User: The target is a helix-turn-helix domain-containing protein from Longimicrobium sp., possibly just one domain of it.

Target: MASATELLMEPIRPSDEDVRLAQNSSSKLSRFKGGGAGAVTVTVGQDRDAEEVTIPGVAFRMLGLILHELAQGRSIALNPVDRLVSTQKAADVLNVSRPYLVKLLESGKIPFSKAGTHRRVRLADVLEYKARMDAEADRAYEQLVAQAQELGLGYT

Starting binder, a 68-residue minibinder: SLYGFEVVDGNTKIDFVLFVDEDGNVSRIFVLVLRYDDDGRKTASYSFSSYPDEDDTAHDKLDDILSR

Folding the sequences together gives this model.
């Protein structure tokens, strides 16, 4: 069980009323395009008790994602994202085999540390490697298309 | 900065990881879907990222993957 120490909280299954409320709120919030903003102002309360509250944009974005999942009737377990992950978890993130991931670590492609005999990898470093790998693939494709057009091969 | 949470639906786990840039904007959402059998063995792994300049939202991409 991955992150077993952080999985002491049971997933929260939404009630039928929670699902209905989430369906309505998710639908209404999907029309709001503020998800990329650094801060979002929301109004809390009604009439004379209404108050504007400014929250981090990431918190508002997470709220939208959670409401969407609740609207599907899915259970939510709010577990912290582990800053250090196992080699198996890192391999899952990169969608490669664990032996291939270990090869990447040992060749210095991704920083890692050891806790006893277990290798630990920062999730941020794994995701940065994935982003660079994806960007390199995109550039290689663009170069291939540009070279083909320069040679008059008709790629459009 | 990274923020995140996990959703559990039967034998499926879905991790959402949100990237926040120096201006405080969400610049990327990474989603990891892991499926397991009843013995707890991983049977599938899918992942993707959603960026602000893309037409699809993270949940639209997720719904497409889960329908496969």

What is the site like?

Reply: The binder's sheet covers a hydrophobic patch around target V58, M62 and L65, pairs backbones with target S75 and A77, and reaches target D92, V93 and L127. All structures and outcomes here are computed, so real binding may differ. Each trial is compared with the reference, the best design so far.

User: Do L2→I and L34→A help or harm binding?

Reply: Neither, by prediction. Binder I2 only grazes target A124, where leucine packed, and A34 gives up a faint contact with target D92. Neither is kept.

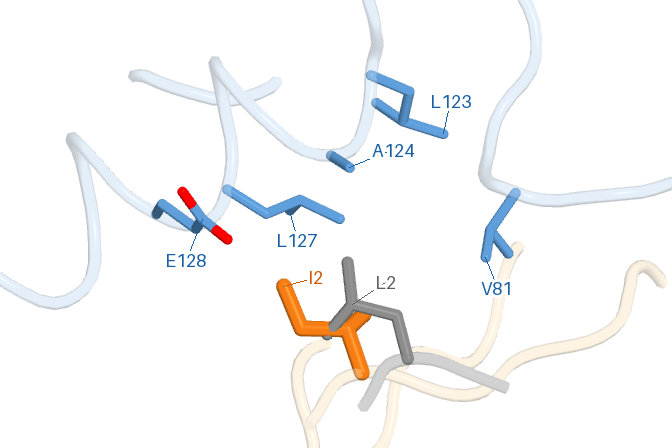
L2→I near target V81 and A124, with old side chains gray, new ones orange and target residues blue. Only one of the repeated predictions is pictured each time, with dashes for its possible hydrogen bonds; the text goes by what most predictions agree on, which may be fewer bonds.

User: Is the effect of H59→F on affinity positive, negative or null?

Reply: Null in the model. The binder's helix residue still rests against target H68 and now reaches L65, without evident gain. The reference stands.

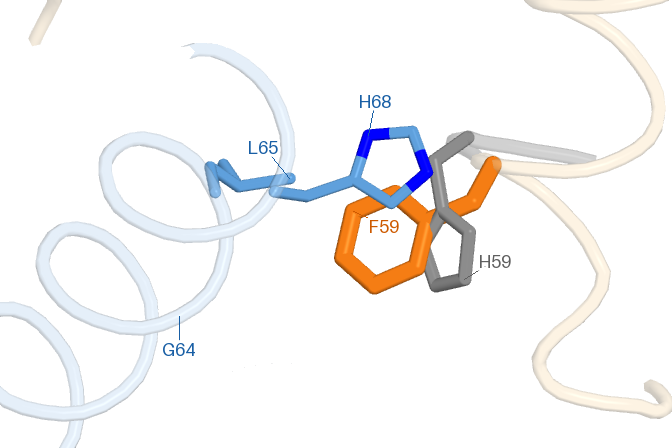
H59→F beside target L65 and H68.

User: Do G24→A, L34→E and K42→E strengthen or weaken the complex?

Reply: They are predicted to do neither. Binder E34 pairs with target R83 and K89, E42 trades a salt bridge to target D92 for one to K89, and loop residue A24 stays marginal. Exposed charge pairs often gain little over contact with water. None is kept.

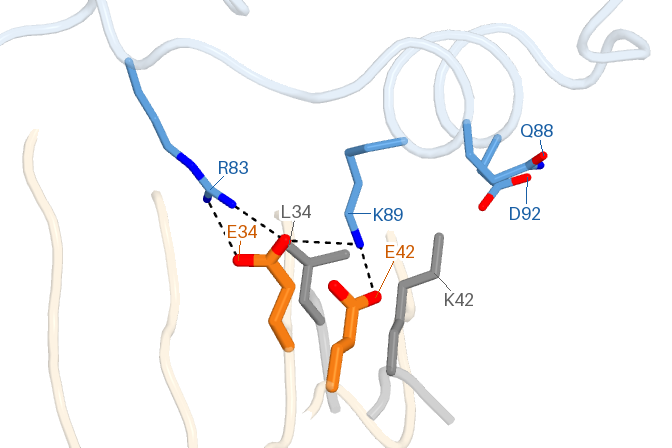
K42→E and L34→E near target R83, K89 and D92.

User: Should V7→H, D9→Q and G24→T go into affinity maturation?

Reply: No; predicted binding falls sharply, with no reliable placement. In the first strand, binder V7 packed against target E69, R74 and I76, and D9 paired with R74. Glutamine lacks that charge, but the blame could lie with any of the substitutions.

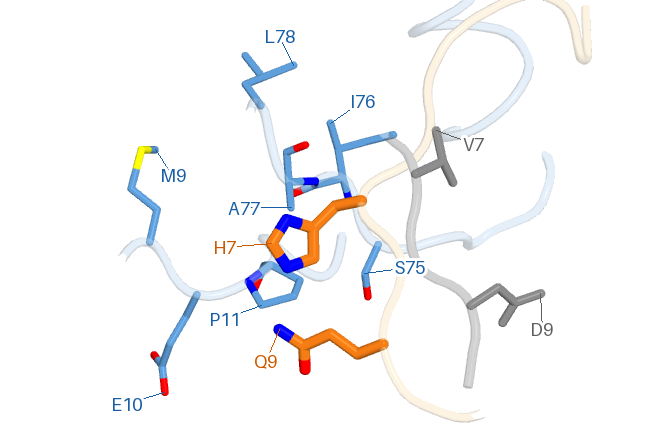
V7→H and D9→Q, overlaid on the earlier pose, near target S75, I76 and A77.

User: Do F5→Y, F16→E and L62→I help or harm?

Reply: They harm predicted binding and leave the pose uncertain. Binder F5 nestled among target M62, L65, I66 and L78, while F16 lay against target L65 and E69. Glutamate there could repel E69, though no substitution is isolated. All are dropped.

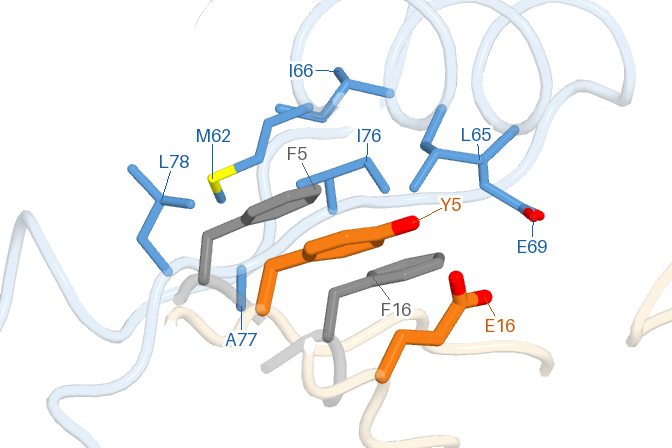
F5→Y and F16→E near target M62, L65, I66 and E69.

User: Is L62→S positive, negative or null?

Reply: Negative in the model, which cannot place the binder confidently. Binder L62 only brushed target E69, so contacts don't explain this. Perhaps leucine supports the binder's own helix packing; it stays.

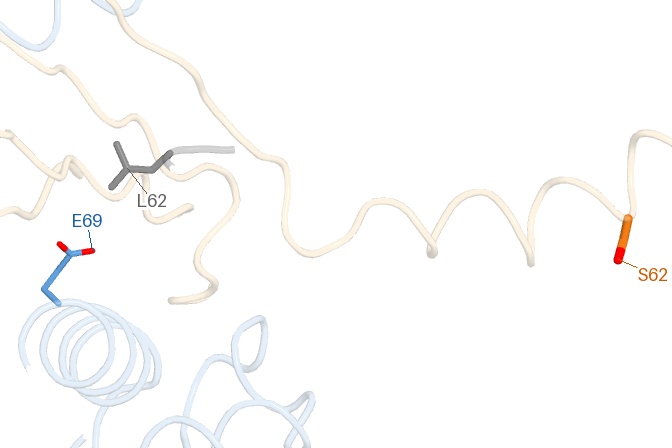
L62→S, overlaid on the earlier pose, near target E69.

User: Do E6→N and F30→R strengthen or weaken the complex?

Reply: They are expected to weaken it, and the pose is doubtful. Binder E6 hydrogen-bonded to target A77 and N79. Binder F30 packed against target V93, L127 and K130, a surface that may suit arginine poorly. Both are dropped.

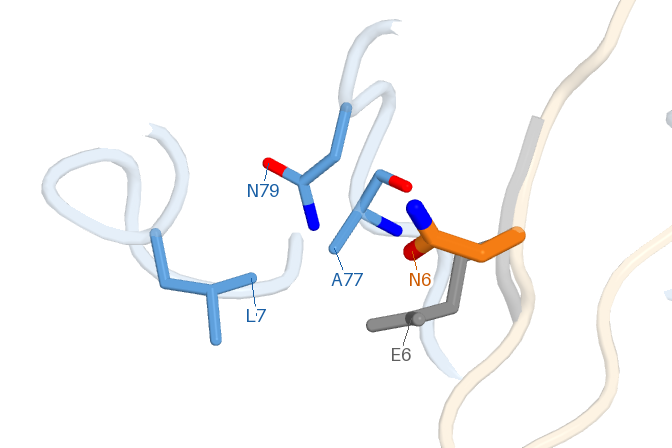
E6→N, overlaid on the earlier pose, near target A77 and N79.

User: Should F16→Y, K42→L and H59→F go forward?

Reply: Yes; they seem to boost predicted binding and make the new reference. Binder Y16 keeps its packing on target L65 and E69 and adds a hydrogen bond to E69. Binder L42 swaps a loop salt bridge for packing against target D92 and N95. Binder F59 again reaches target L65, but was neutral alone, suggesting that the others or the combination matter.

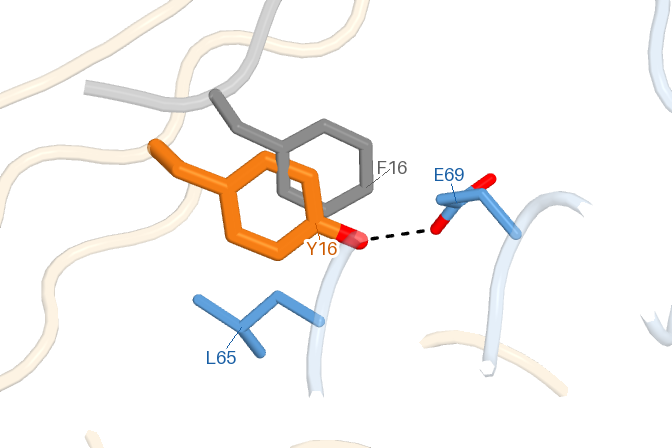
F16→Y beside target L65 and E69.

User: Do E6→F and V8→A help or harm?

Reply: They harm, by prediction. Binder F6 packs against target P11, A77 and N79 but forfeits glutamate's salt bridge with R83. Although binder A8 bonds to target S75's backbone, the pose shifts and contacts with target A131 disappear. Neither is kept.

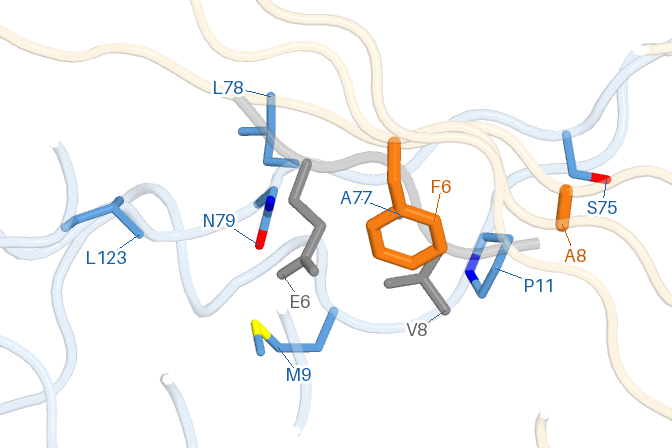
E6→F and V8→A near target P11, S75, A77 and N79.

User: Are E6→L and F30→G positive, negative or null?

Reply: Negative, as modelled. Binder L6 retains backbone pairing, now with target A77, but cannot bridge to R83. Glycine removes the binder ring that lay against target K130, A131 and D134. Either loss could matter, and the reference stands.

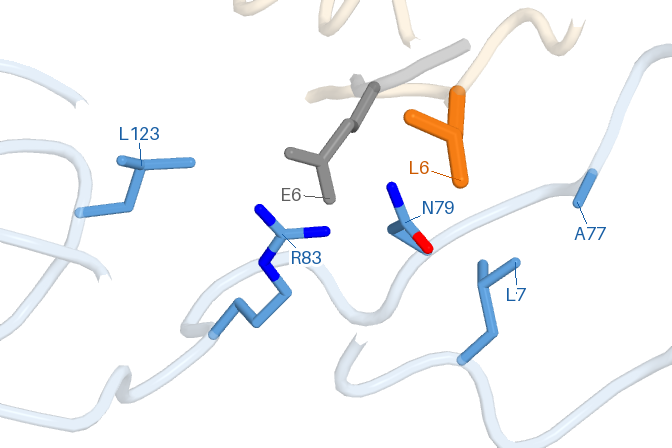
E6→L near target A77, N79 and R83.

User: Do L2→R, V8→A and E54→I strengthen or weaken the complex?

Reply: They weaken the modelled complex and are dropped. Binder R2 adds salt bridges to target D125 and E128, I54 reaches target L65, and A8 only skims target S75. Packing on target D134 and N95 is lost elsewhere, but the contacts offer no clear explanation.

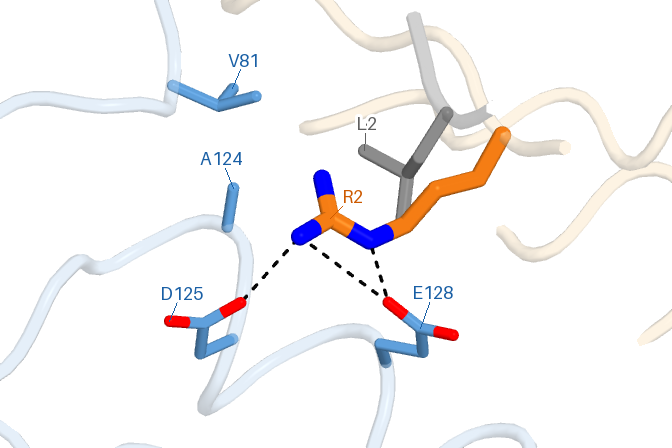
L2→R near target A124, D125 and E128.

User: Should F5→Y, N25→E and F30→M go into maturation?

Reply: No; they badly undermine predicted binding. Binder Y5 keeps phenylalanine's neighbors but brings a hydroxyl into a greasy pocket, plausibly at a cost. Binder E25 loses a loop hydrogen bond to target G38, and M30 leaves target A131 and D134. Their shares cannot be separated.

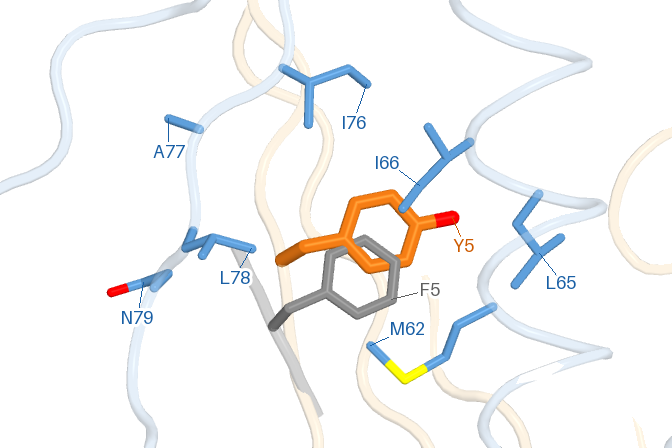
F5→Y among target M62, L65, I66 and L78.

User: Does A58→I help or harm?

Reply: It helps predicted binding and joins the reference. Alanine in the binder's helix made no lasting contact, while isoleucine lightly touches target R61 and L65. That explains little by itself; the larger side chain may fill space at the edge of the hydrophobic patch.

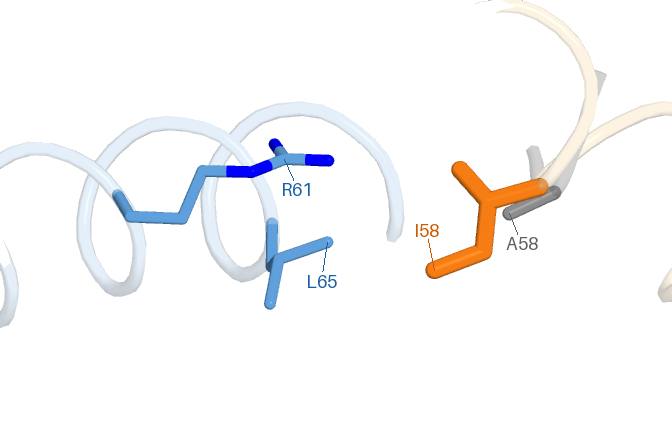
A58→I near target R61 and L65.

User: Are D15→Y and D60→E positive, negative or null?

Reply: Positive by prediction, and both join the reference. In the second strand, binder D15 hardly reached target K89, whereas Y15 packs against target L127. Binder Y36 also gains a hydrogen bond to target D92. Binder position 60 stays off the target, so tyrosine is the likelier cause, though it is not tested alone.

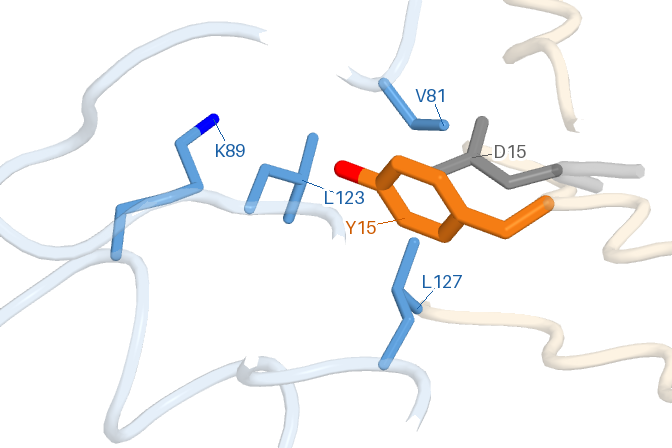
D15→Y near target K89 and L127.

User: Does E54→D strengthen or weaken the complex?

Reply: Neither, in the model. This binder loop position makes no lasting target contact with either acid. Glutamate stays.

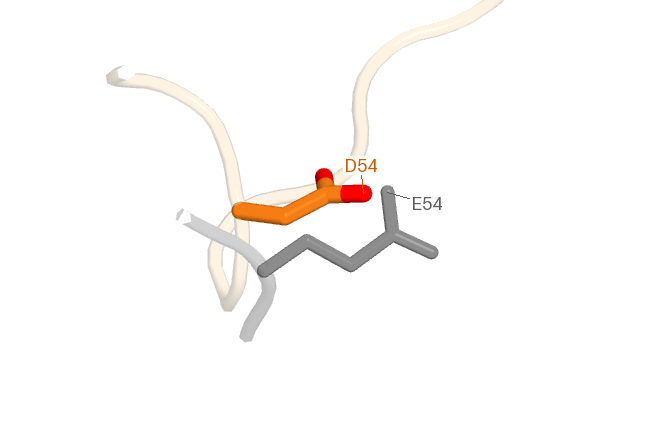
E54→D, with no target residue close enough to draw.

User: Should L2→Y, F30→M and L34→N go forward?

Reply: No; predicted binding is much poorer. Binder Y2 moves from target E128 to V81 and A124, M30 leaves target K130 and D134, and N34 loosens from target V93. Binder F19 and R28 also lose target A131. A flat ring at binder position 30 may hold this region together, though the other substitutions confound that reading.

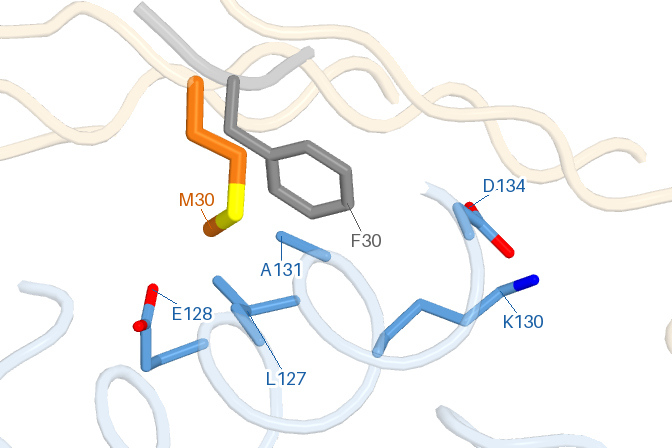
F30→M near target L127, K130, A131 and D134.

User: Do V20→A, L32→Y and Y36→G help or harm?

Reply: They harm modelled binding and are dropped. Binder A20 still meets target V58, and Y32 adds a hydrogen bond to target V93's backbone. But binder G36 loses tyrosine's packing and hydrogen bond with target D92, and binder L42 leaves D92 too, which may outweigh the gain.

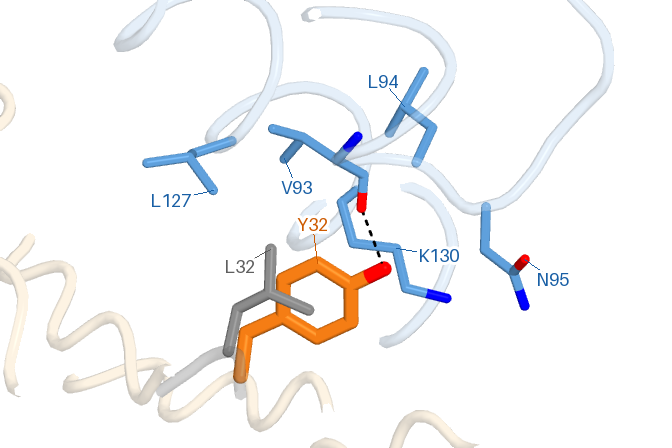
L32→Y near target V93 and K130.

User: Is D63→E positive, negative or null?

Reply: Null, by prediction. From the binder's helix, the longer acid reaches target H68, Q72 and R74, which aspartate only grazed. Ordering a flexible side chain may offset those polar contacts. It is not kept.

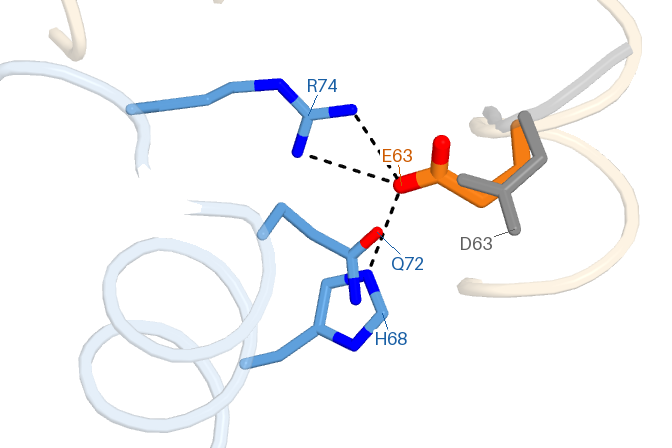
D63→E near target H68, Q72 and R74.

User: Do Y15→N, L18→S and G24→M strengthen or weaken the complex?

Reply: They are predicted to weaken it greatly and are dropped. Binder N15 loses target L127, and S18 largely vacates leucine's place among target V58, R61, M62 and L65. Binder M24 adds only glancing contact. Lost hydrophobic packing is the likely cause.

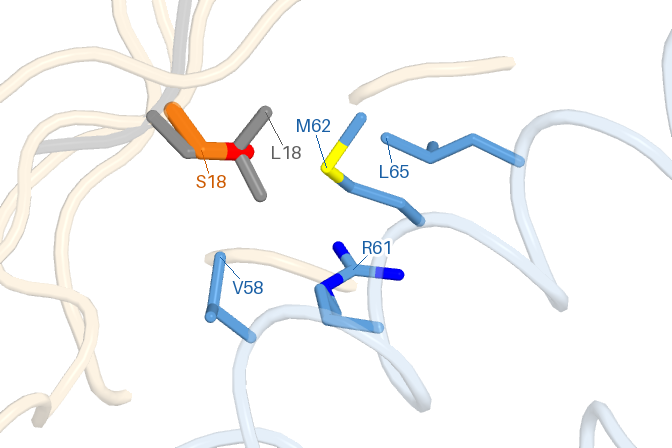
L18→S among target V58, R61, M62 and L65.

User: Which design is best overall, and what does this target want?

Reply: The best carries D15→Y, F16→Y, K42→L, A58→I, H59→F and D60→E. It is predicted to bind far better than the start, with a confidently modelled interface.

Final binder: SLYGFEVVDGNTKIYYVLFVDEDGNVSRIFVLVLRYDDDGRLTASYSFSSYPDEDDTIFEKLDDILSR

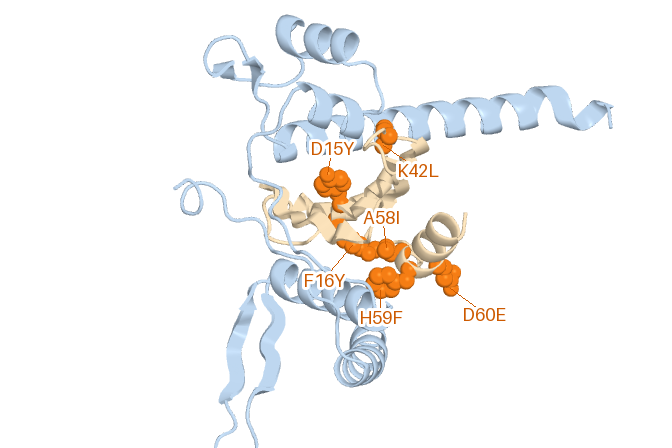
The final complex, target pale blue and binder pale orange, with side chains that differ from the start as orange spheres.

The predictions favor hydrophobic binder F5 and L18 on the target patch around M62 and L65, with binder I58 at its edge and L62 retained. They favor aromatic rings at binder Y15 against target L127, Y16 against target L65 and E69, F30 against target K130, A131 and D134, and Y36 against target D92, with binder L42 nearby. The binder's first strand should keep its backbone pairing, with acidic E6 and D9 facing target R83 and R74.

The predictions disfavor small or polar replacements for those hydrophobic side chains, and extra salt bridges at the rim bring no evident benefit. Most of these preferences are inferred from grouped substitutions; only binder I58 and L62 have their benefit isolated.